Interviewer: The target is the Clan AA aspartic protease from Deltaproteobacteria bacterium, with this sequence: MASVPFRSDDGLIRVPVQIWGVGLASSPLSFVVDTGTPRTLVDVEVARRLGFLPERATRQSRVVTAVGAERGYVVTTPRIRALGWDRDEFEIACHLLGATARVDGLLGGDFFEGMVLTINYAAGAVDLSPPPPVAHHG

The starting minibinder is: MRRRIILRVLFPGFTVEFYEGETVEEFLERLVRKARESQGKVRSELRKYRRFFRRLFGRLLRR

Folding the sequences together gives this model.
Amino acid sequence: MASVPFRSDDGLIRVPVQIWGVGLASSPLSFVVDTGTPRTLVDVEVARRLGFLPERATRQSRVVTAVGAERGYVVTTPRIRALGWDRDEFEIACHLLGATARVDGLLGGDFFEGMVLTINYAAGAVDLSPPPPVAHHG
Amino acid sequence: MRRRIILRVLFPGFTVEFYEGETVEEFLERLVRKARESQGKVRSELRKYRRFFRRLFGRLLRR
């Protein structure tokens, strides 16, 4: 249903994401799909614009990248929406994403939990859907 | 029976699934095998796809 086009020659899968901050939802943000990271990350400047300040963090966050450990903080958004799916009261980690400065965040494994990500090279699209039902034994 | 698909990749002529609990290297081995069996243009682009999926799964390895 909520199929998102992508270009394989980009090397990244970019999808629009909305995050509810203090008061209002964001304009559509650009996130990279990153199934290799367990937690969804938001660029710290984007988080600050949404009212997610480090003083209101529920806990600290640490991410290990190719260049070393990056420190940040965790906040809870009332809602995050991507690929046609919502997650309510969802934790996001706020980090400086300087190495990928052209994106607002990374959509991680926690967002995809319980779902199937489909990359369709024949159609040039990506989508997220529930897993198929458990097959009958007969 | 309890192998849960977490990623499905559709190419012209074949599909490759990534299952919960497997490594990216296991997935890539299956991709390579299916691409070689299909004898389509995916076979000639295997370096590109191996690089792409390693990037997709390995950018921020773990916390």

Designer: Every structure and every effect on binding discussed here is a computed prediction, not a measurement.

Interviewer: The first trial puts alanine in place of Arg8, in the binder's first strand. What happens?

Designer: It is predicted to be strongly deleterious, so the starting design remains the template. Arg8 makes backbone hydrogen bonds to target Leu117 and Ile119 and lies against Thr118. With alanine, no reliable binding mode emerges, which suggests that the strand pairing needs support from the side chain.

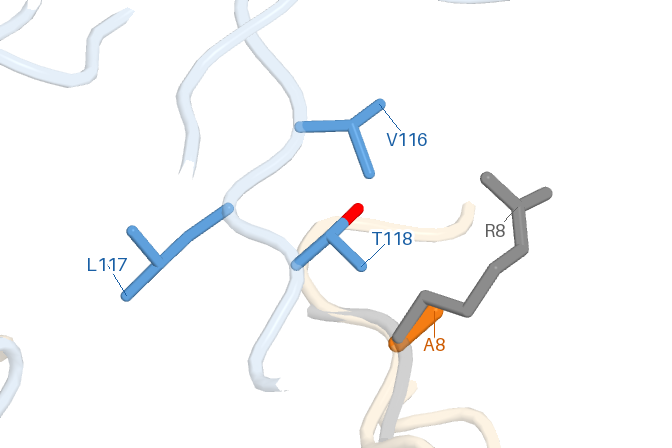
Alanine in place of Arg8, overlaid on the earlier pose, with the old side chain gray, the new one orange and target Val116, Leu117 and Thr118 blue. Here and below, any dashes link polar atoms that lie close in one sampled model; the description keeps to bonds found in a majority of the models.

Interviewer: What about isoleucine in place of Leu10, on the same strand?

Designer: That is predicted to be beneficial, and it enters the template. Isoleucine keeps leucine's contact with target Asn120 and its backbone bonds to Ile119 and Tyr121, while adding packing against Thr118 and a backbone bond to Ala122. Its beta-branched shape favors strands and may steady the pairing.

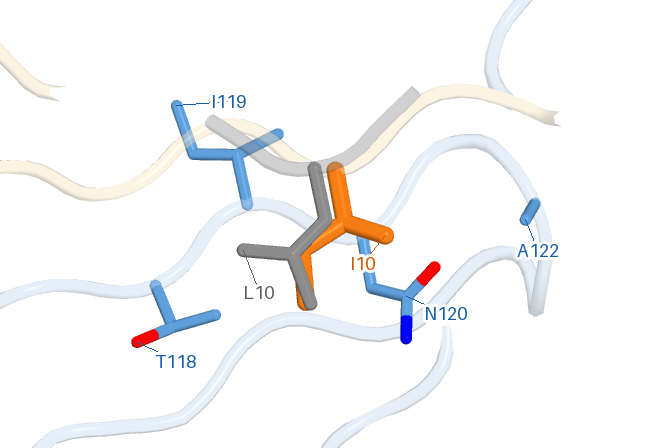
Isoleucine in place of Leu10, beside target Thr118, Ile119, Asn120 and Ala122.

Interviewer: And glutamine in place of Arg4, in a binder loop?

Designer: The prediction is neutral, and Arg4 stays. The arginine has no lasting target contact here, and glutamine only grazes target Val116, Pro131 and Pro132, apparently too lightly to matter.

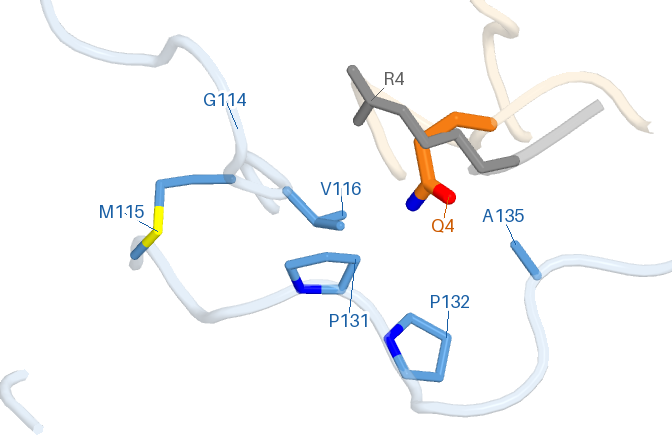
Glutamine in place of Arg4, near target Met115, Val116, Pro131 and Pro132.

Interviewer: How does alanine in place of Phe11 fare in the binder's strand?

Designer: It is predicted to be highly deleterious and is dropped. Phenylalanine rests against target Tyr121, whereas alanine scarcely reaches Tyr121 or Ala122. A methyl group probably cannot replace the broad packing surface of an aromatic ring.

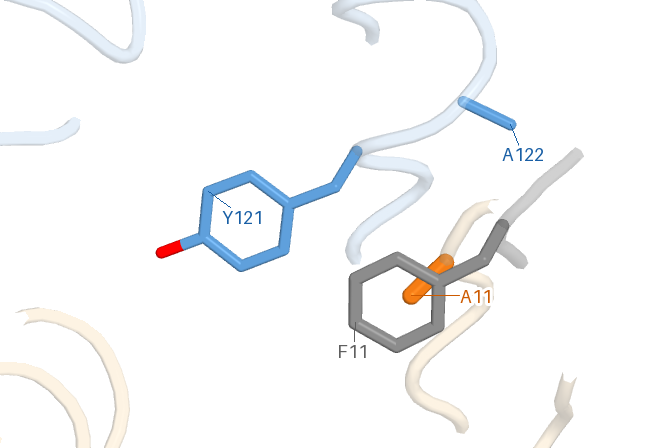
Alanine in place of Phe11, with target Tyr121 and Ala122.

Interviewer: What does methionine in place of Leu60 do in the binder's tail?

Designer: It comes out neutral, leaving the template as it is. Leucine brushes target Asp34 and Thr37, and methionine meets Gly36 just as faintly. Binder Arg59 gains a salt bridge to target Asp34, but with no net predicted benefit.

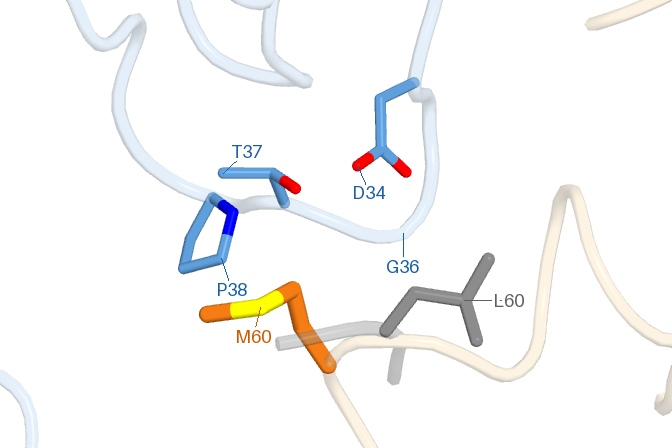
Methionine in place of Leu60, near target Asp34, Gly36, Thr37 and Pro38.

Interviewer: Suppose the binder takes phenylalanine in place of Leu7, leucine in place of Arg8 and methionine in place of Leu56 together?

Designer: The combination is predicted to be strongly deleterious, and none of it is kept. In the template, Leu7 sits against target Leu117 and Ile119, the residues that Arg8 pairs with. Leu56, in the second helix, contacts target Val33 and hydrogen bonds through its backbone to Thr35 and Gly36. The variant cannot be placed reliably. Losing Arg8 is a plausible cause, but this trial cannot separate the changes.

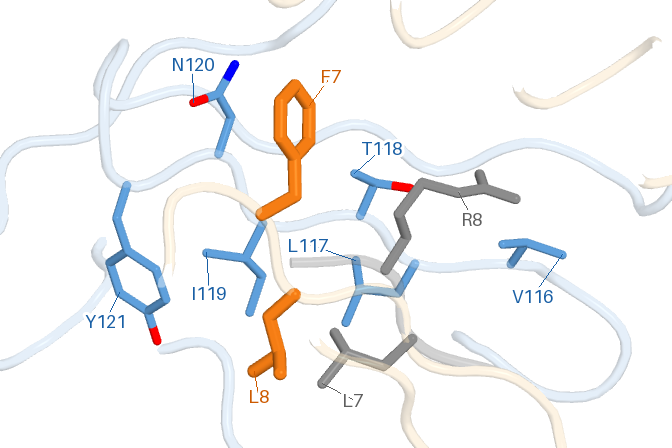
Leucine in place of Arg8 and phenylalanine in place of Leu7, along target Val116 through Tyr121.

Interviewer: What comes of isoleucine in place of Val9, in the binder's strand?

Designer: A deleterious effect is predicted, so valine stays. Both side chains lean on target Tyr121, but the binder shifts with isoleucine, perhaps to accommodate the extra carbon. Binder Leu56 gains packing with target Thr35, and binder Arg59 a salt bridge to Asp34, yet these apparently do not compensate.

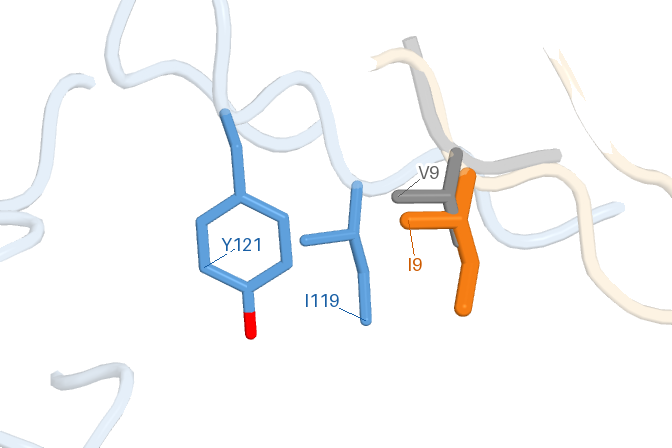
Isoleucine in place of Val9, beside target Ile119 and Tyr121.

Interviewer: How does the binder respond to glutamate in place of Ile10, arginine in place of Phe52 and tyrosine in place of Phe57?

Designer: Together they are predicted to be very deleterious, and the template stands. Ile10 normally covers target Thr118 and Asn120. From the second helix, Phe52 meets target Gly11, Leu12 and Ile13, while Phe57 skims Thr35. The variant yields no dependable complex. Putting charges at packed positions may be costly, though no single change can be blamed.

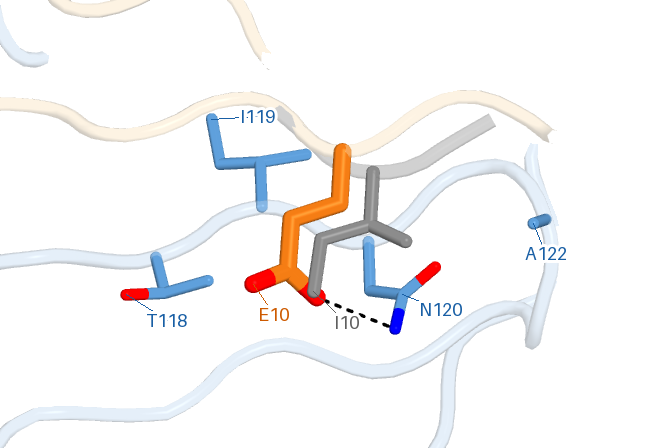
Glutamate in place of Ile10, with target Thr118, Ile119, Asn120 and Ala122.

Interviewer: And phenylalanine in place of the binder's Arg8?

Designer: This is predicted to be severely deleterious, so arginine remains. Its backbone pairing and its contact with target Thr118 give way to an uncertain placement of the binder. Since alanine also fares badly, neither a small nor a bulky nonpolar group seems to replace arginine's flexible stem and charged tip.

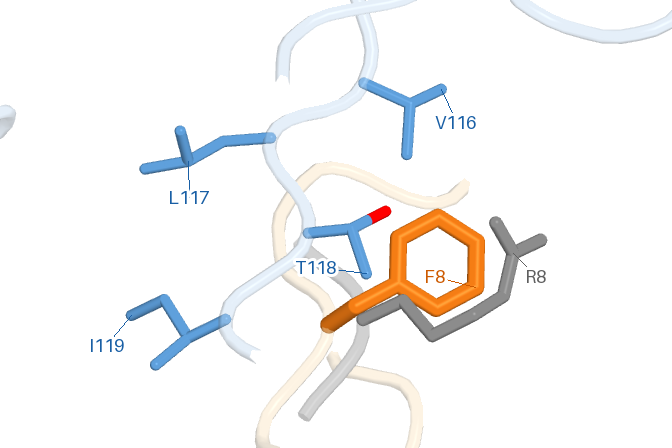
Phenylalanine in place of Arg8, overlaid on the earlier pose beside target Val116 through Ile119.

Interviewer: What about glutamine in place of the binder's Val9?

Designer: The change is predicted to be strongly deleterious and is discarded. Glutamine retains valine's contact with target Tyr121, hydrogen bonds to it and reaches Ile119. But the binder moves: its Tyr49 leaves target Tyr121 and its Phe52 leaves Ile13, although its Leu7 and Phe57 pick up target Thr35 and Gly36, respectively. As with isoleucine, a side chain larger than valine seems to disturb the fit.

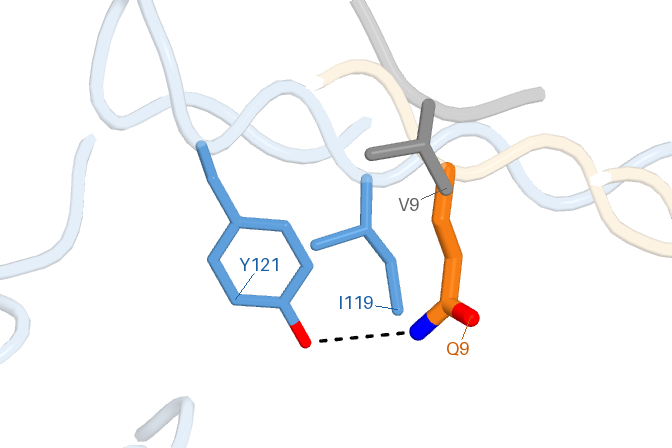
Glutamine in place of Val9, next to target Ile119 and Tyr121.

Interviewer: Now the binder gets valine in place of Leu7, lysine in place of Leu60 and glutamine in place of Arg63. What follows?

Designer: The set is predicted to be beneficial, and this variant becomes the template. Val7 preserves leucine's packing with target Leu117 and Ile119. Lys60 lightly meets target Gly36 and Thr37, where leucine brushed Asp34 and Thr37. Gln63 just reaches target Arg62, where arginine had no steady partner. Valine's preference for strands may help, but the contacts do not explain the gain.

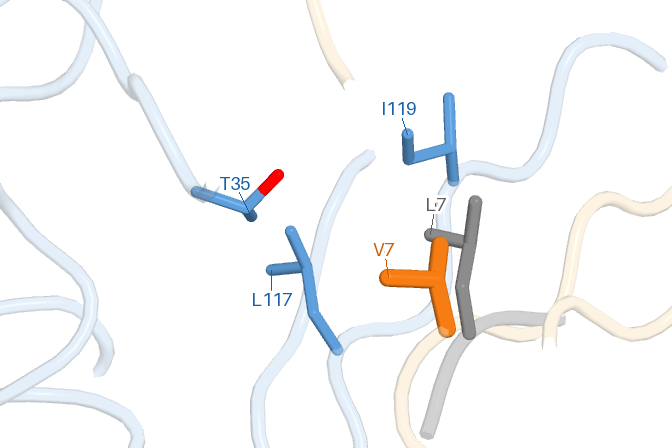
Valine in place of Leu7, with target Thr35, Leu117 and Ile119.

Interviewer: How about valine in place of Ile6, in the binder's strand?

Designer: It is predicted to be neutral, and Ile6 is retained. Either residue makes the same backbone hydrogen bond to target Leu117, so the extra carbon appears to matter little.

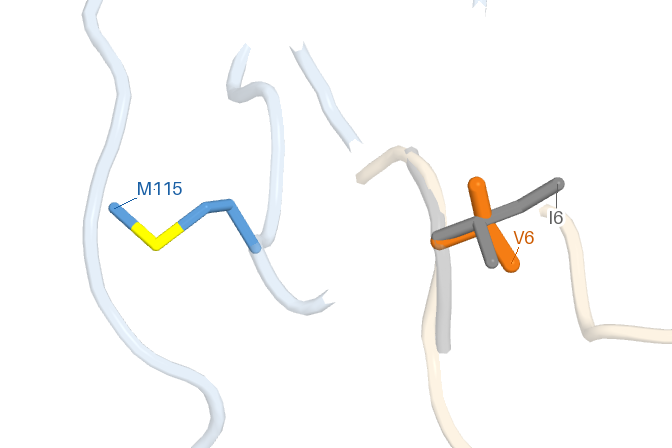
Valine in place of Ile6, near target Met115.

Interviewer: What happens with arginine in place of Gln63, restoring the binder's original residue?

Designer: The reversal is neutral in the prediction, so Gln63 stays. The faint contact with target Arg62 disappears, while binder Leu61 settles against target Val63. This suggests that the earlier gain owes more to Val7, Lys60 or both.

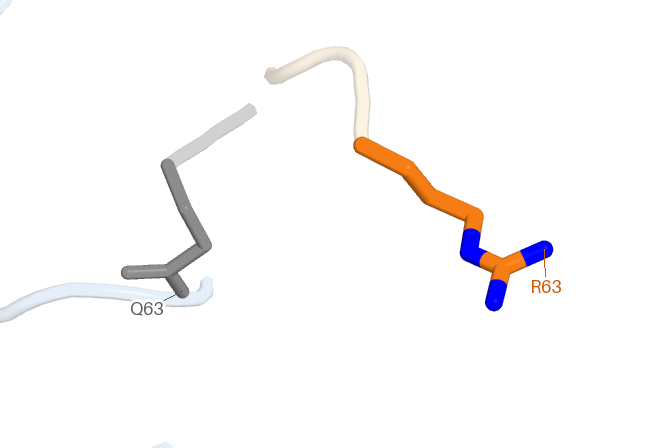
Arginine in place of Gln63, with the old binder overlaid on the new pose and no target residue close enough to draw.

Interviewer: And phenylalanine in place of Leu31, in the binder's first helix?

Designer: A beneficial effect is predicted, and Phe31 joins the template. Neither residue has a steady target contact, so the effect is probably indirect, perhaps through the binder's internal packing. Binder Leu56 gains a bond to the backbone of target Thr35, Phe57 packs against target Ile119, and Lys60 against target Asp34. Binder Phe52 loses its contact with target Ile13.

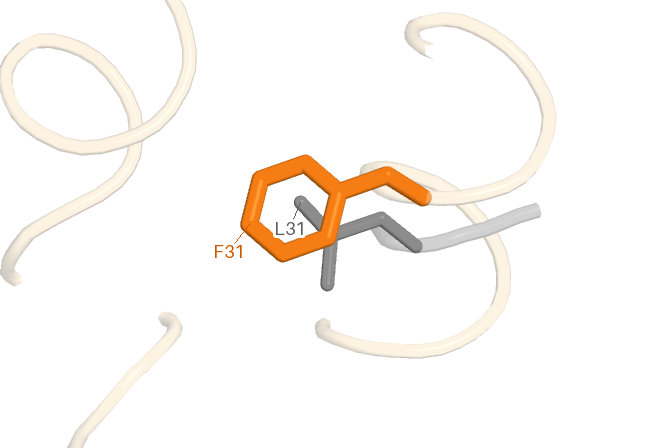
Phenylalanine in place of Leu31, with no target residue near enough to show.

Interviewer: What does isoleucine in place of Leu61 do in the binder's tail?

Designer: It is predicted to be neutral and is not carried forward. Leucine only grazes target Val64 and isoleucine has no persistent contact, so little seems to be lost.

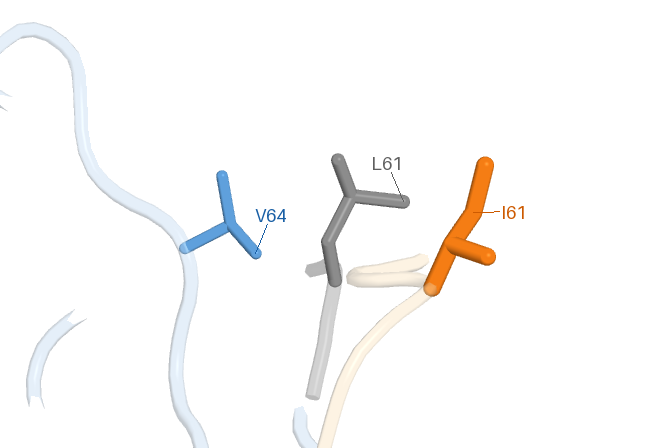
Isoleucine in place of Leu61, near target Val64.

Interviewer: What if the binder has glutamate in place of Arg8, methionine in place of Ile10 and phenylalanine in place of Tyr49?

Designer: That trial is predicted to be strongly deleterious, and the template is unchanged. There, Arg8 lies across target Val116 and Thr118, Ile10 across Thr118 and Asn120, and Tyr49, in the second helix, against Tyr121. No trustworthy arrangement emerges for the variant. This fits the other replacements of Arg8, although the accompanying changes may contribute.

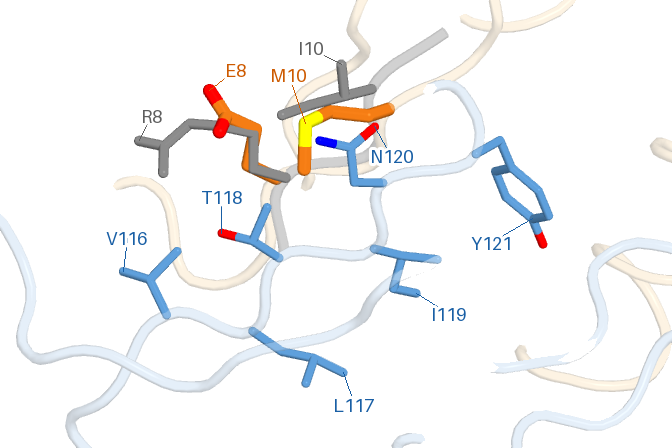
Methionine in place of Ile10 and glutamate in place of Arg8, overlaid on the earlier pose along target Val116 through Tyr121.

Interviewer: Which design comes out best overall?

Designer: The one carrying Val7, Ile10, Phe31, Lys60 and Gln63. It is predicted to be far better than the starting design, and its interface is modelled with confidence. Its sequence is: MRRRIIVRVIFPGFTVEFYEGETVEEFLERFVRKARESQGKVRSELRKYRRFFRRLFGRKLRQ

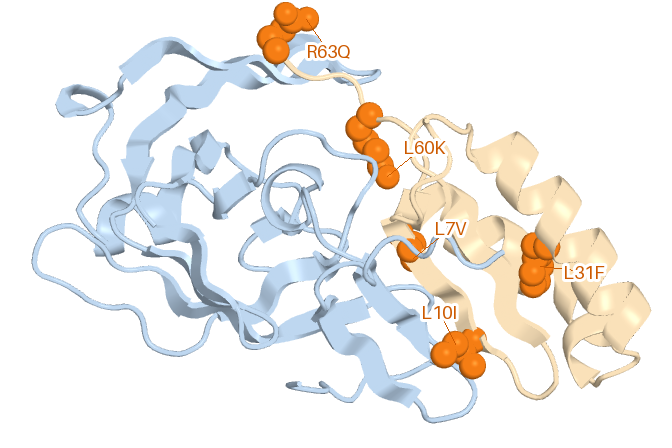
The final complex, with the target pale blue, the binder pale orange and the side chains that differ from the start as orange spheres.

Interviewer: So what does this target want from a binder?

Designer: The predictions favor a strand, binder residues 6 to 11, that pairs with the target's backbone from Leu117 to Ala122. They favor an aliphatic side chain at 7, arginine at 8, compact valine at 9, isoleucine over leucine at 10 and an aromatic ring at 11. Target Tyr121 is a hub, contacted by binder Val9, Phe11, Tyr49 and Phe53.

The second helix and tail extend the modelled interface, though their side chain preferences are less certain. Hydrophobic Phe52, Leu56 and Phe57 meet target Gly11, Val33 and Ile119, respectively, and Lys60 forms a salt bridge with target Asp34. Away from the interface, phenylalanine is favored over leucine at binder position 31.

The changes tried singly at binder positions 4, 6, 60, 61 and 63 make little predicted difference. What the predictions advise against is replacing Arg8, enlarging Val9, removing the ring of Phe11 and, more tentatively, putting charges at packed positions 10 and 52.